# Designing a nanobody against flagellar protein FliT

Target, FliT: MTSQTARSALAELIEQLEPLTRELLEAANLRDRPRFSSLYGRSEAHVQQLLKTLEQEGRDQLSDEQREALHRVLIVREETQRQLANWAGQVKDELRTLSKSSKLNRQYKG

Starting nanobody, numbered sequentially along the chain: QVQLQESGGGLVQPGGSLRLSCAASGFDIDFYYMSWVRQAPGEGREWVSYINPFGDRAYYADSVKGRFTIARDNVKNTLYLLMDSLKSDDTAVYYCARSDPLLLLLLPFGRGAVWGQGTQVTVSS

All structures and effects on binding here are computational predictions, not measurements.

## Round 1: L102I

Binder L102, in CDR3, rests against target V47. Changing it to isoleucine tightens the predicted hold, and this variant becomes the incumbent, the design to beat. I102 meets target L70, V73, L74 and R77, suggesting that its branching suits this largely hydrophobic stretch of helix.

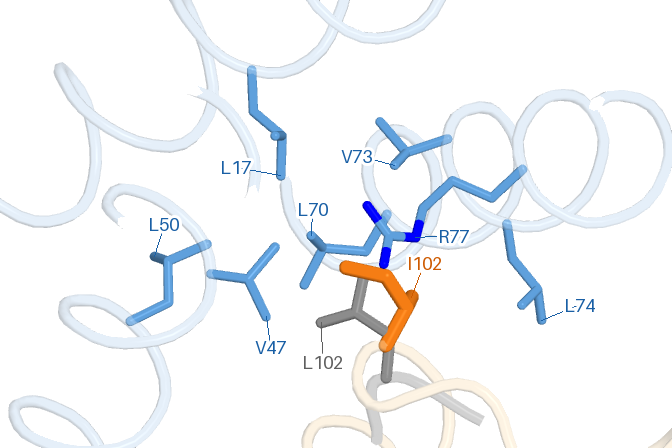
L102I, with the old side chain gray, the new one orange, and target residues including V47, L70 and L74 blue. Each close-up shows one of several predicted models, with close polar atoms joined by dashes; the text goes by what most predictions agree on, which may be fewer bonds.

## Round 2: Y33W

In CDR1, Y33 hydrogen-bonds to target Y40, E44 and R77. Following Y33W, the binder is expected to bind less tightly. Tryptophan lies against Y40, R77 and Q81 but bonds only to Y40, so the tyrosine hydroxyl probably serves this polar cluster better.

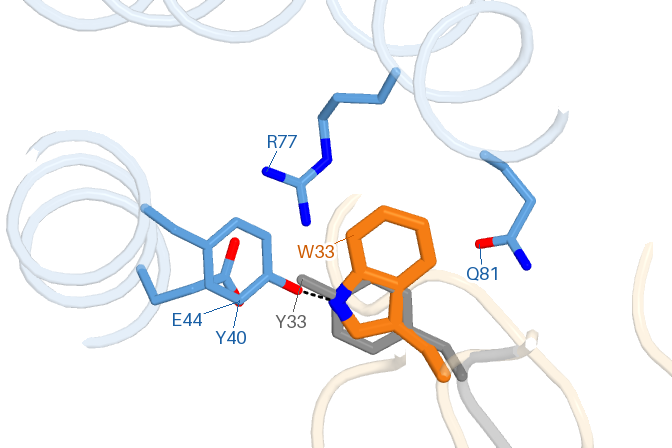
Y33W beside target Y40, E44, R77 and Q81.

## Round 3: Y50L+I102K

Y50, in CDR2, hydrogen-bonds to target Q48 and touches L51, while I102 sits against the patch around target L74. This variant's predicted binding is far weaker than the incumbent's. No reliable pose emerges. Burying lysine's charge may be costly, but either mutation could be responsible.

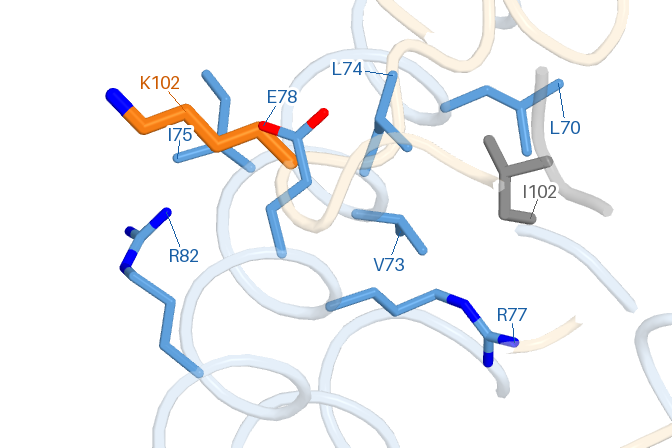
I102K laid onto the earlier pose, near target L70, L74 and R77.

## Round 4: D30Y+D100W

D30, in CDR1, grazes target K92; D100, in CDR3, touches target L74 and forms a salt bridge with R77. Introduced into the incumbent, these mutations produce a large loss in computed binding. The binder's placement becomes uncertain, plausibly because R77 loses its charged partner.

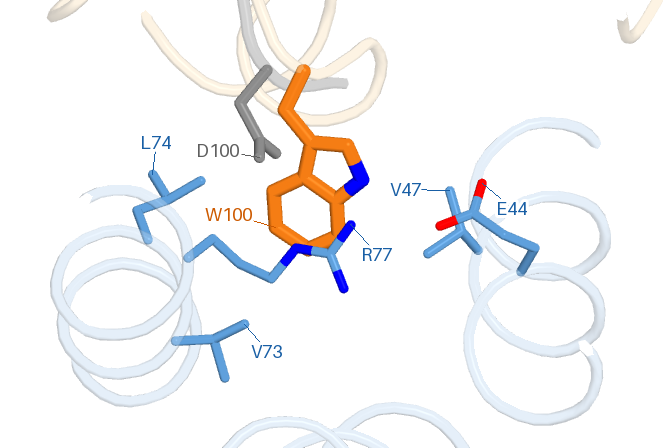
D100W with target V73, L74 and R77.

## Round 5: Y50D+L106I

Binder Y50 contacts target Q48 and L51, and CDR3's L106 lies against target R67, L70 and H71. With both changed, the modelled hold is much looser. There is no dependable structure to explain why, although aspartate seems a poor neighbour for L51.

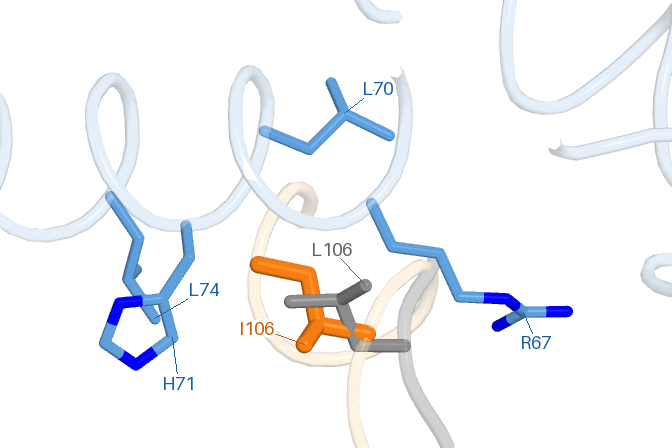
L106I with target R67, L70 and H71.

## Round 6: R57Y+L103R

R57, in CDR2, has no lasting contact with FliT, and L103, in CDR3, touches target L74. Following both mutations, the binder is predicted to bind more tightly, and they join L102I in the incumbent.

Y57 settles against target Y40, G41 and E44, while R103 keeps L74 and adds a salt bridge to target E78. Binder Y50 now hydrogen-bonds to E44, and the backbone of binder A58 to target Q48. Aromatic packing and charge pairing may both help, but this round cannot separate them.

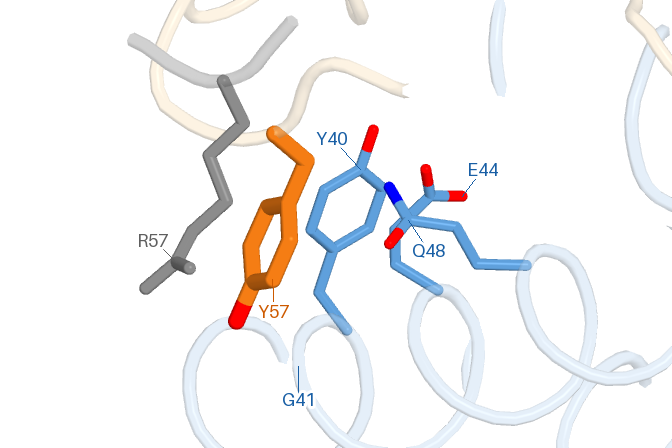
R57Y beside target Y40, G41 and E44.

## Round 7: Y50I

Besides bonding to target E44, binder Y50 leans on Q48 and L51. The isoleucine variant's computed binding is weaker than the incumbent's. I50 only brushes L51, and binder A58 loses its bond to Q48. A shorter, nonpolar side chain apparently cannot span this site.

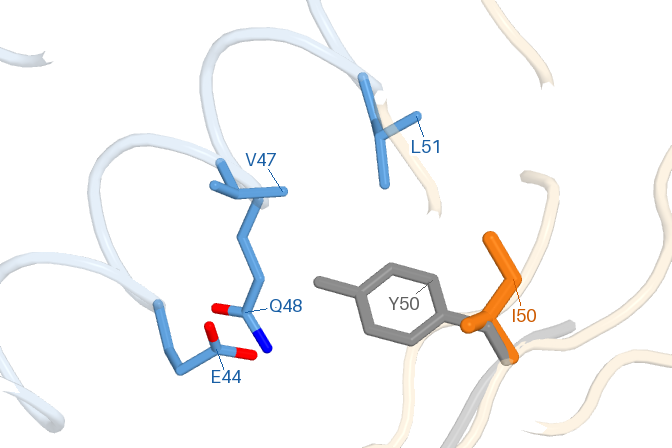
Y50I with target E44, Q48 and L51.

## Round 8: Y32F

Y32, in CDR1, makes only glancing contact with target Q81. Introducing phenylalanine produces essentially no change in predicted binding, and the incumbent stays. F32 is equally peripheral, so the hydroxyl seems dispensable.

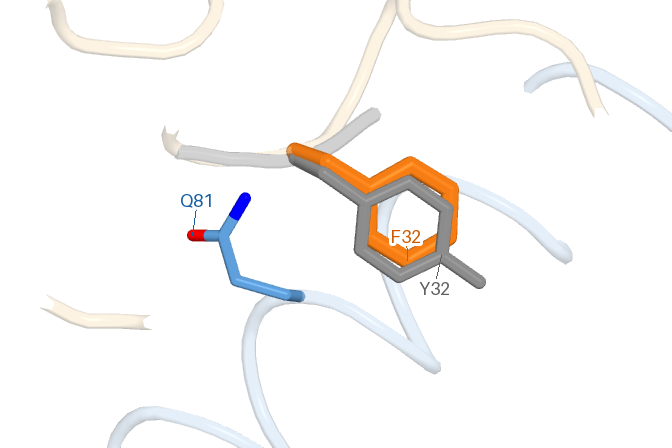
Y32F near target Q81.

## Round 9: F31A

F31, in CDR1, covers target A85 and A88, and its backbone hydrogen-bonds to Q81. With alanine, the modelled hold is about as tight, so F31 stays. A31 retains the backbone bond and the A85 contact, which may explain why the ring is not missed.

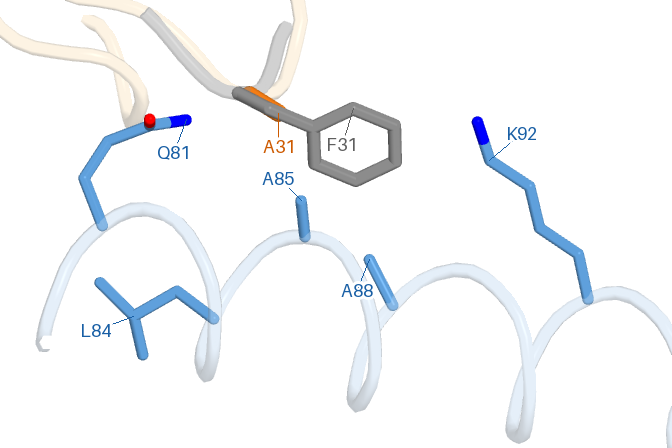
F31A with target Q81, A85 and A88.

## Round 10: D100N

Binder D100 sits against target L74 and pairs with R77. Following D100N, binding is expected to be far less tight. Asparagine keeps L74 but loses R77. Because the two side chains are similar in size, the result points to the negative charge as the important feature.

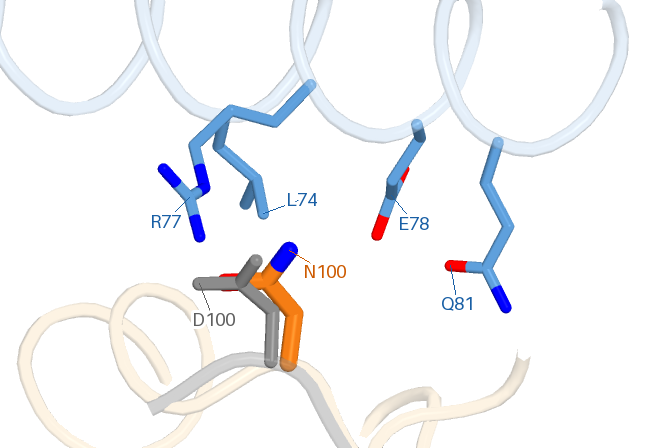
D100N beside target L74 and R77.

## Round 11: Y32I+D100P

Binder Y32 skims target Q81, and D100 supplies the salt bridge to target R77. This variant's predicted binding is far weaker than the incumbent's. Its pose is unresolved. Proline removes the charge and may distort CDR3, though Y32I could also contribute.

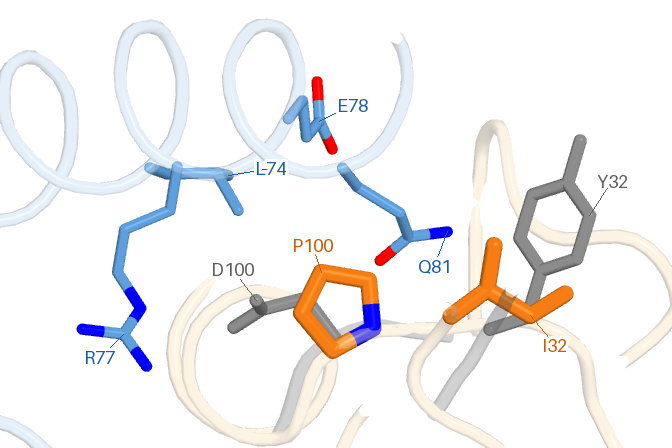
Y32I+D100P with target L74, R77 and Q81.

## Round 12: F31V

Binder F31 contacts target Q81, A85 and A88. Placed in the incumbent, valine produces no clear change in computed binding and is not kept. V31 touches target L84 and A85 and preserves the backbone bond to Q81, again suggesting that the side chain matters little.

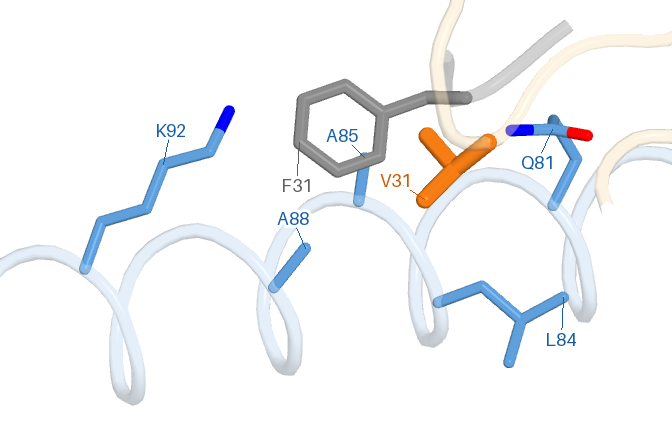
F31V with target Q81, L84 and A85.

## Round 13: D100G+L106N

Binder D100 engages target L74 and R77, and L106 engages target R67, L70 and H71. Changing both makes the predicted hold much looser. The binder adopts a different pose, with G100 scarcely reaching R77 and N106 just grazing target R59. Lost charge and lost hydrophobic contact may both be involved.

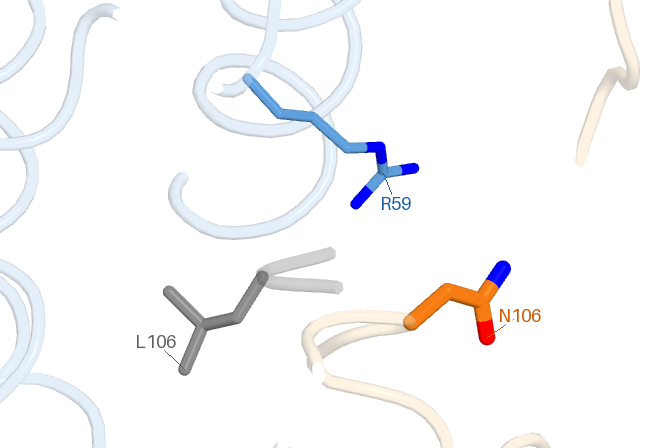
L106N near target R59, with the old binder laid onto the new pose.

## Round 14: R103I+L105W

Binder R103 pairs with target E78. CDR3's L105 nestles among target L51, L54 and R59, bonding to R59 through its backbone. After these mutations, the binder is predicted to bind far less tightly. I103 keeps only target L74, while W105 meets target L54, E55 and R59 without the backbone bond or L51. Tryptophan may be too bulky, and the missing salt bridge may add to the cost.

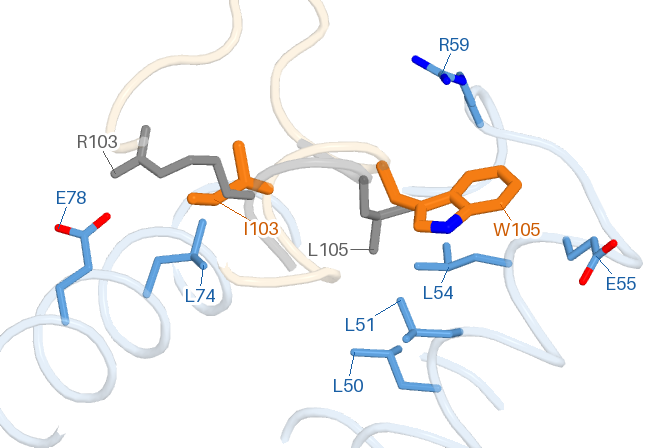
R103I+L105W with target L51, L54, R59, L74 and E78.

## Round 15: D100R

Binder D100 offers a negative charge to target R77. The arginine variant's modelled binding is far weaker than the incumbent's. No trustworthy pose results, but repulsion between the arginines would fit the lesson of D100N.

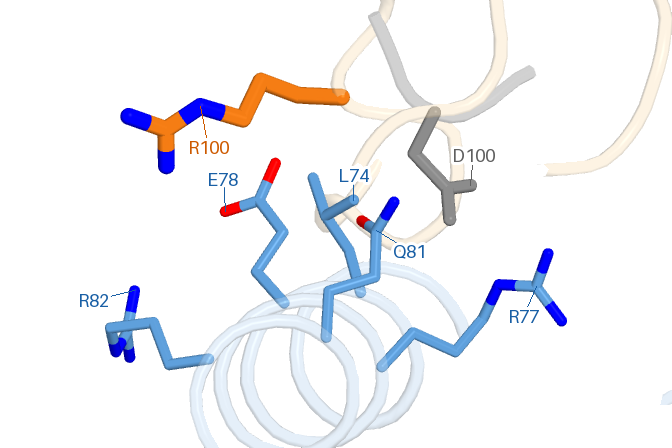
D100R laid onto the earlier pose, near target L74, R77 and E78.

## Round 16: Y57R+I102L

Binder Y57 rests on target Y40, G41 and E44, and I102 now sits between target V47 and L74. Restoring both starting residues produces a large loss in predicted binding. The pose shifts, R57 finds no stable partner, and L102 keeps only L74. As L103R is the sole mutation left, it appears insufficient by itself to sustain the earlier gains.

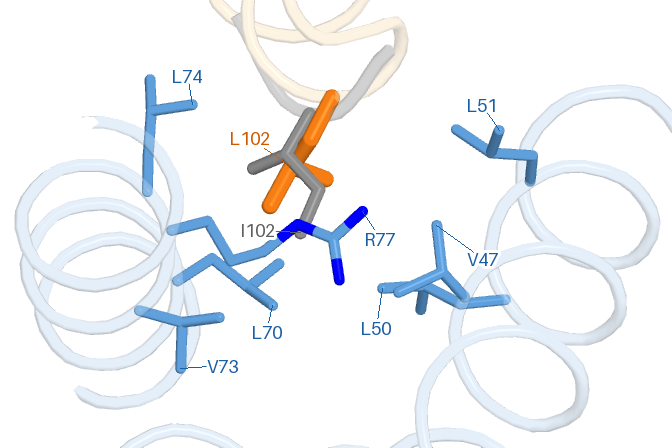
I102L with target V47, L70 and L74.

## Round 17: Y50H

Binder Y50 spans target E44, Q48 and L51. Changing it to histidine loosens the computed hold. H50 still hydrogen-bonds to E44 but loses Q48 and L51, suggesting that the bond is not enough without tyrosine's larger ring.

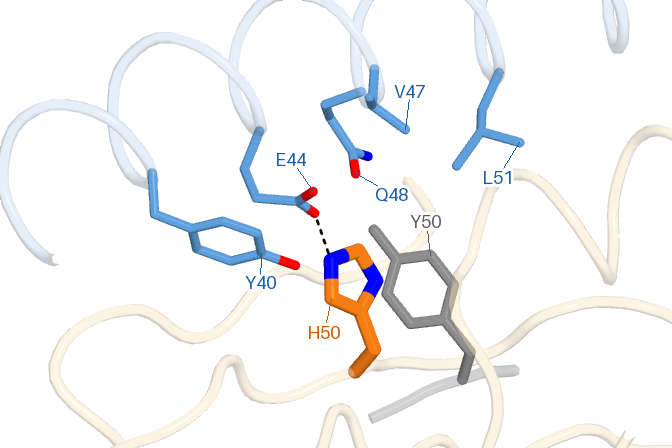
Y50H with target E44, Q48 and L51.

## Round 18: R103Y+L105D

Binder R103 contacts target L74 and E78, and L105 contacts target L51, L54 and R59. Following these mutations, much weaker binding is expected. In a shifted pose, Y103 hydrogen-bonds to E78, and D105 forms a salt bridge with R59 but leaves L51 and L54. The new polar contacts probably fail to repay the lost hydrophobic packing and E78 salt bridge.

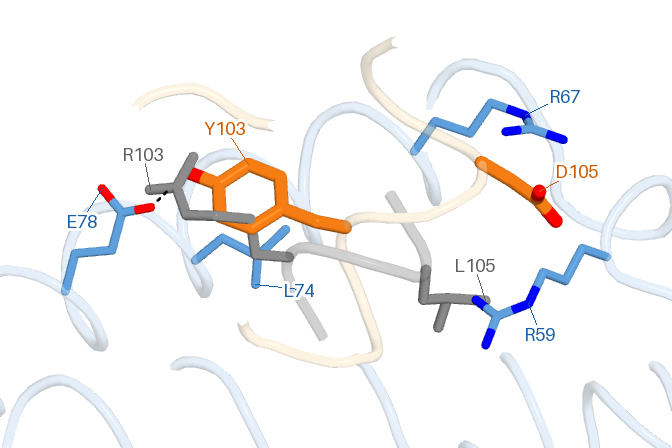
R103Y+L105D near target R59, L74 and E78, with the old binder laid onto the new pose.

## What FliT wants from a binder

The best design carries R57Y+L102I+L103R. Its interface is modelled with confidence, and its predicted binding is far stronger than that of the starting nanobody.

Final sequence: QVQLQESGGGLVQPGGSLRLSCAASGFDIDFYYMSWVRQAPGEGREWVSYINPFGDYAYYADSVKGRFTIARDNVKNTLYLLMDSLKSDDTAVYYCARSDPIRLLLLPFGRGAVWGQGTQVTVSS

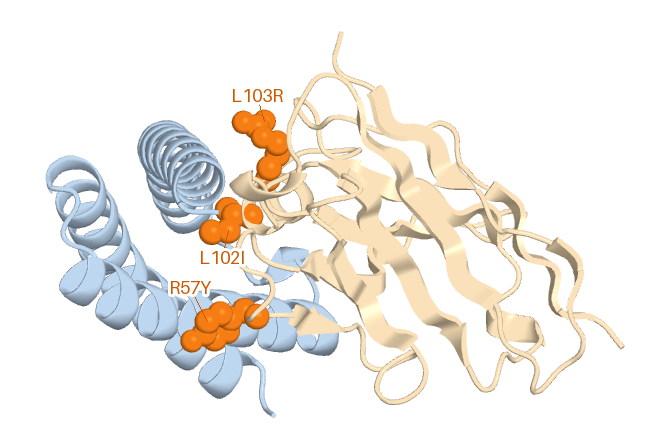
The final complex, with FliT pale blue, the nanobody pale orange and the mutated side chains as orange spheres.

In CDR3, the predictions favor a negative charge at position 100, facing target R77: every variant lacking this aspartate fares far worse. They also favor isoleucine at 102, against target V47 and L74. Arginine at 103, opposite target E78, and leucines at 105 and 106, against the target's own leucines, complete the loop's contacts, although these positions are changed only in paired mutations.

In CDR1 and CDR2, the predictions favor tyrosines around target Y40 and E44. Binder Y33 and Y50 combine hydrogen bonding with packing, while Y57, also tested only in pairs, adds aromatic contact. Position 31 tolerates alanine or valine and position 32 tolerates phenylalanine, without gain.

The predictions argue against neutralizing or reversing the charge at 100, enlarging Y33 or shrinking Y50. Less directly, they discourage charges at the hydrophobic positions 102 and 105, and extra bulk at 105.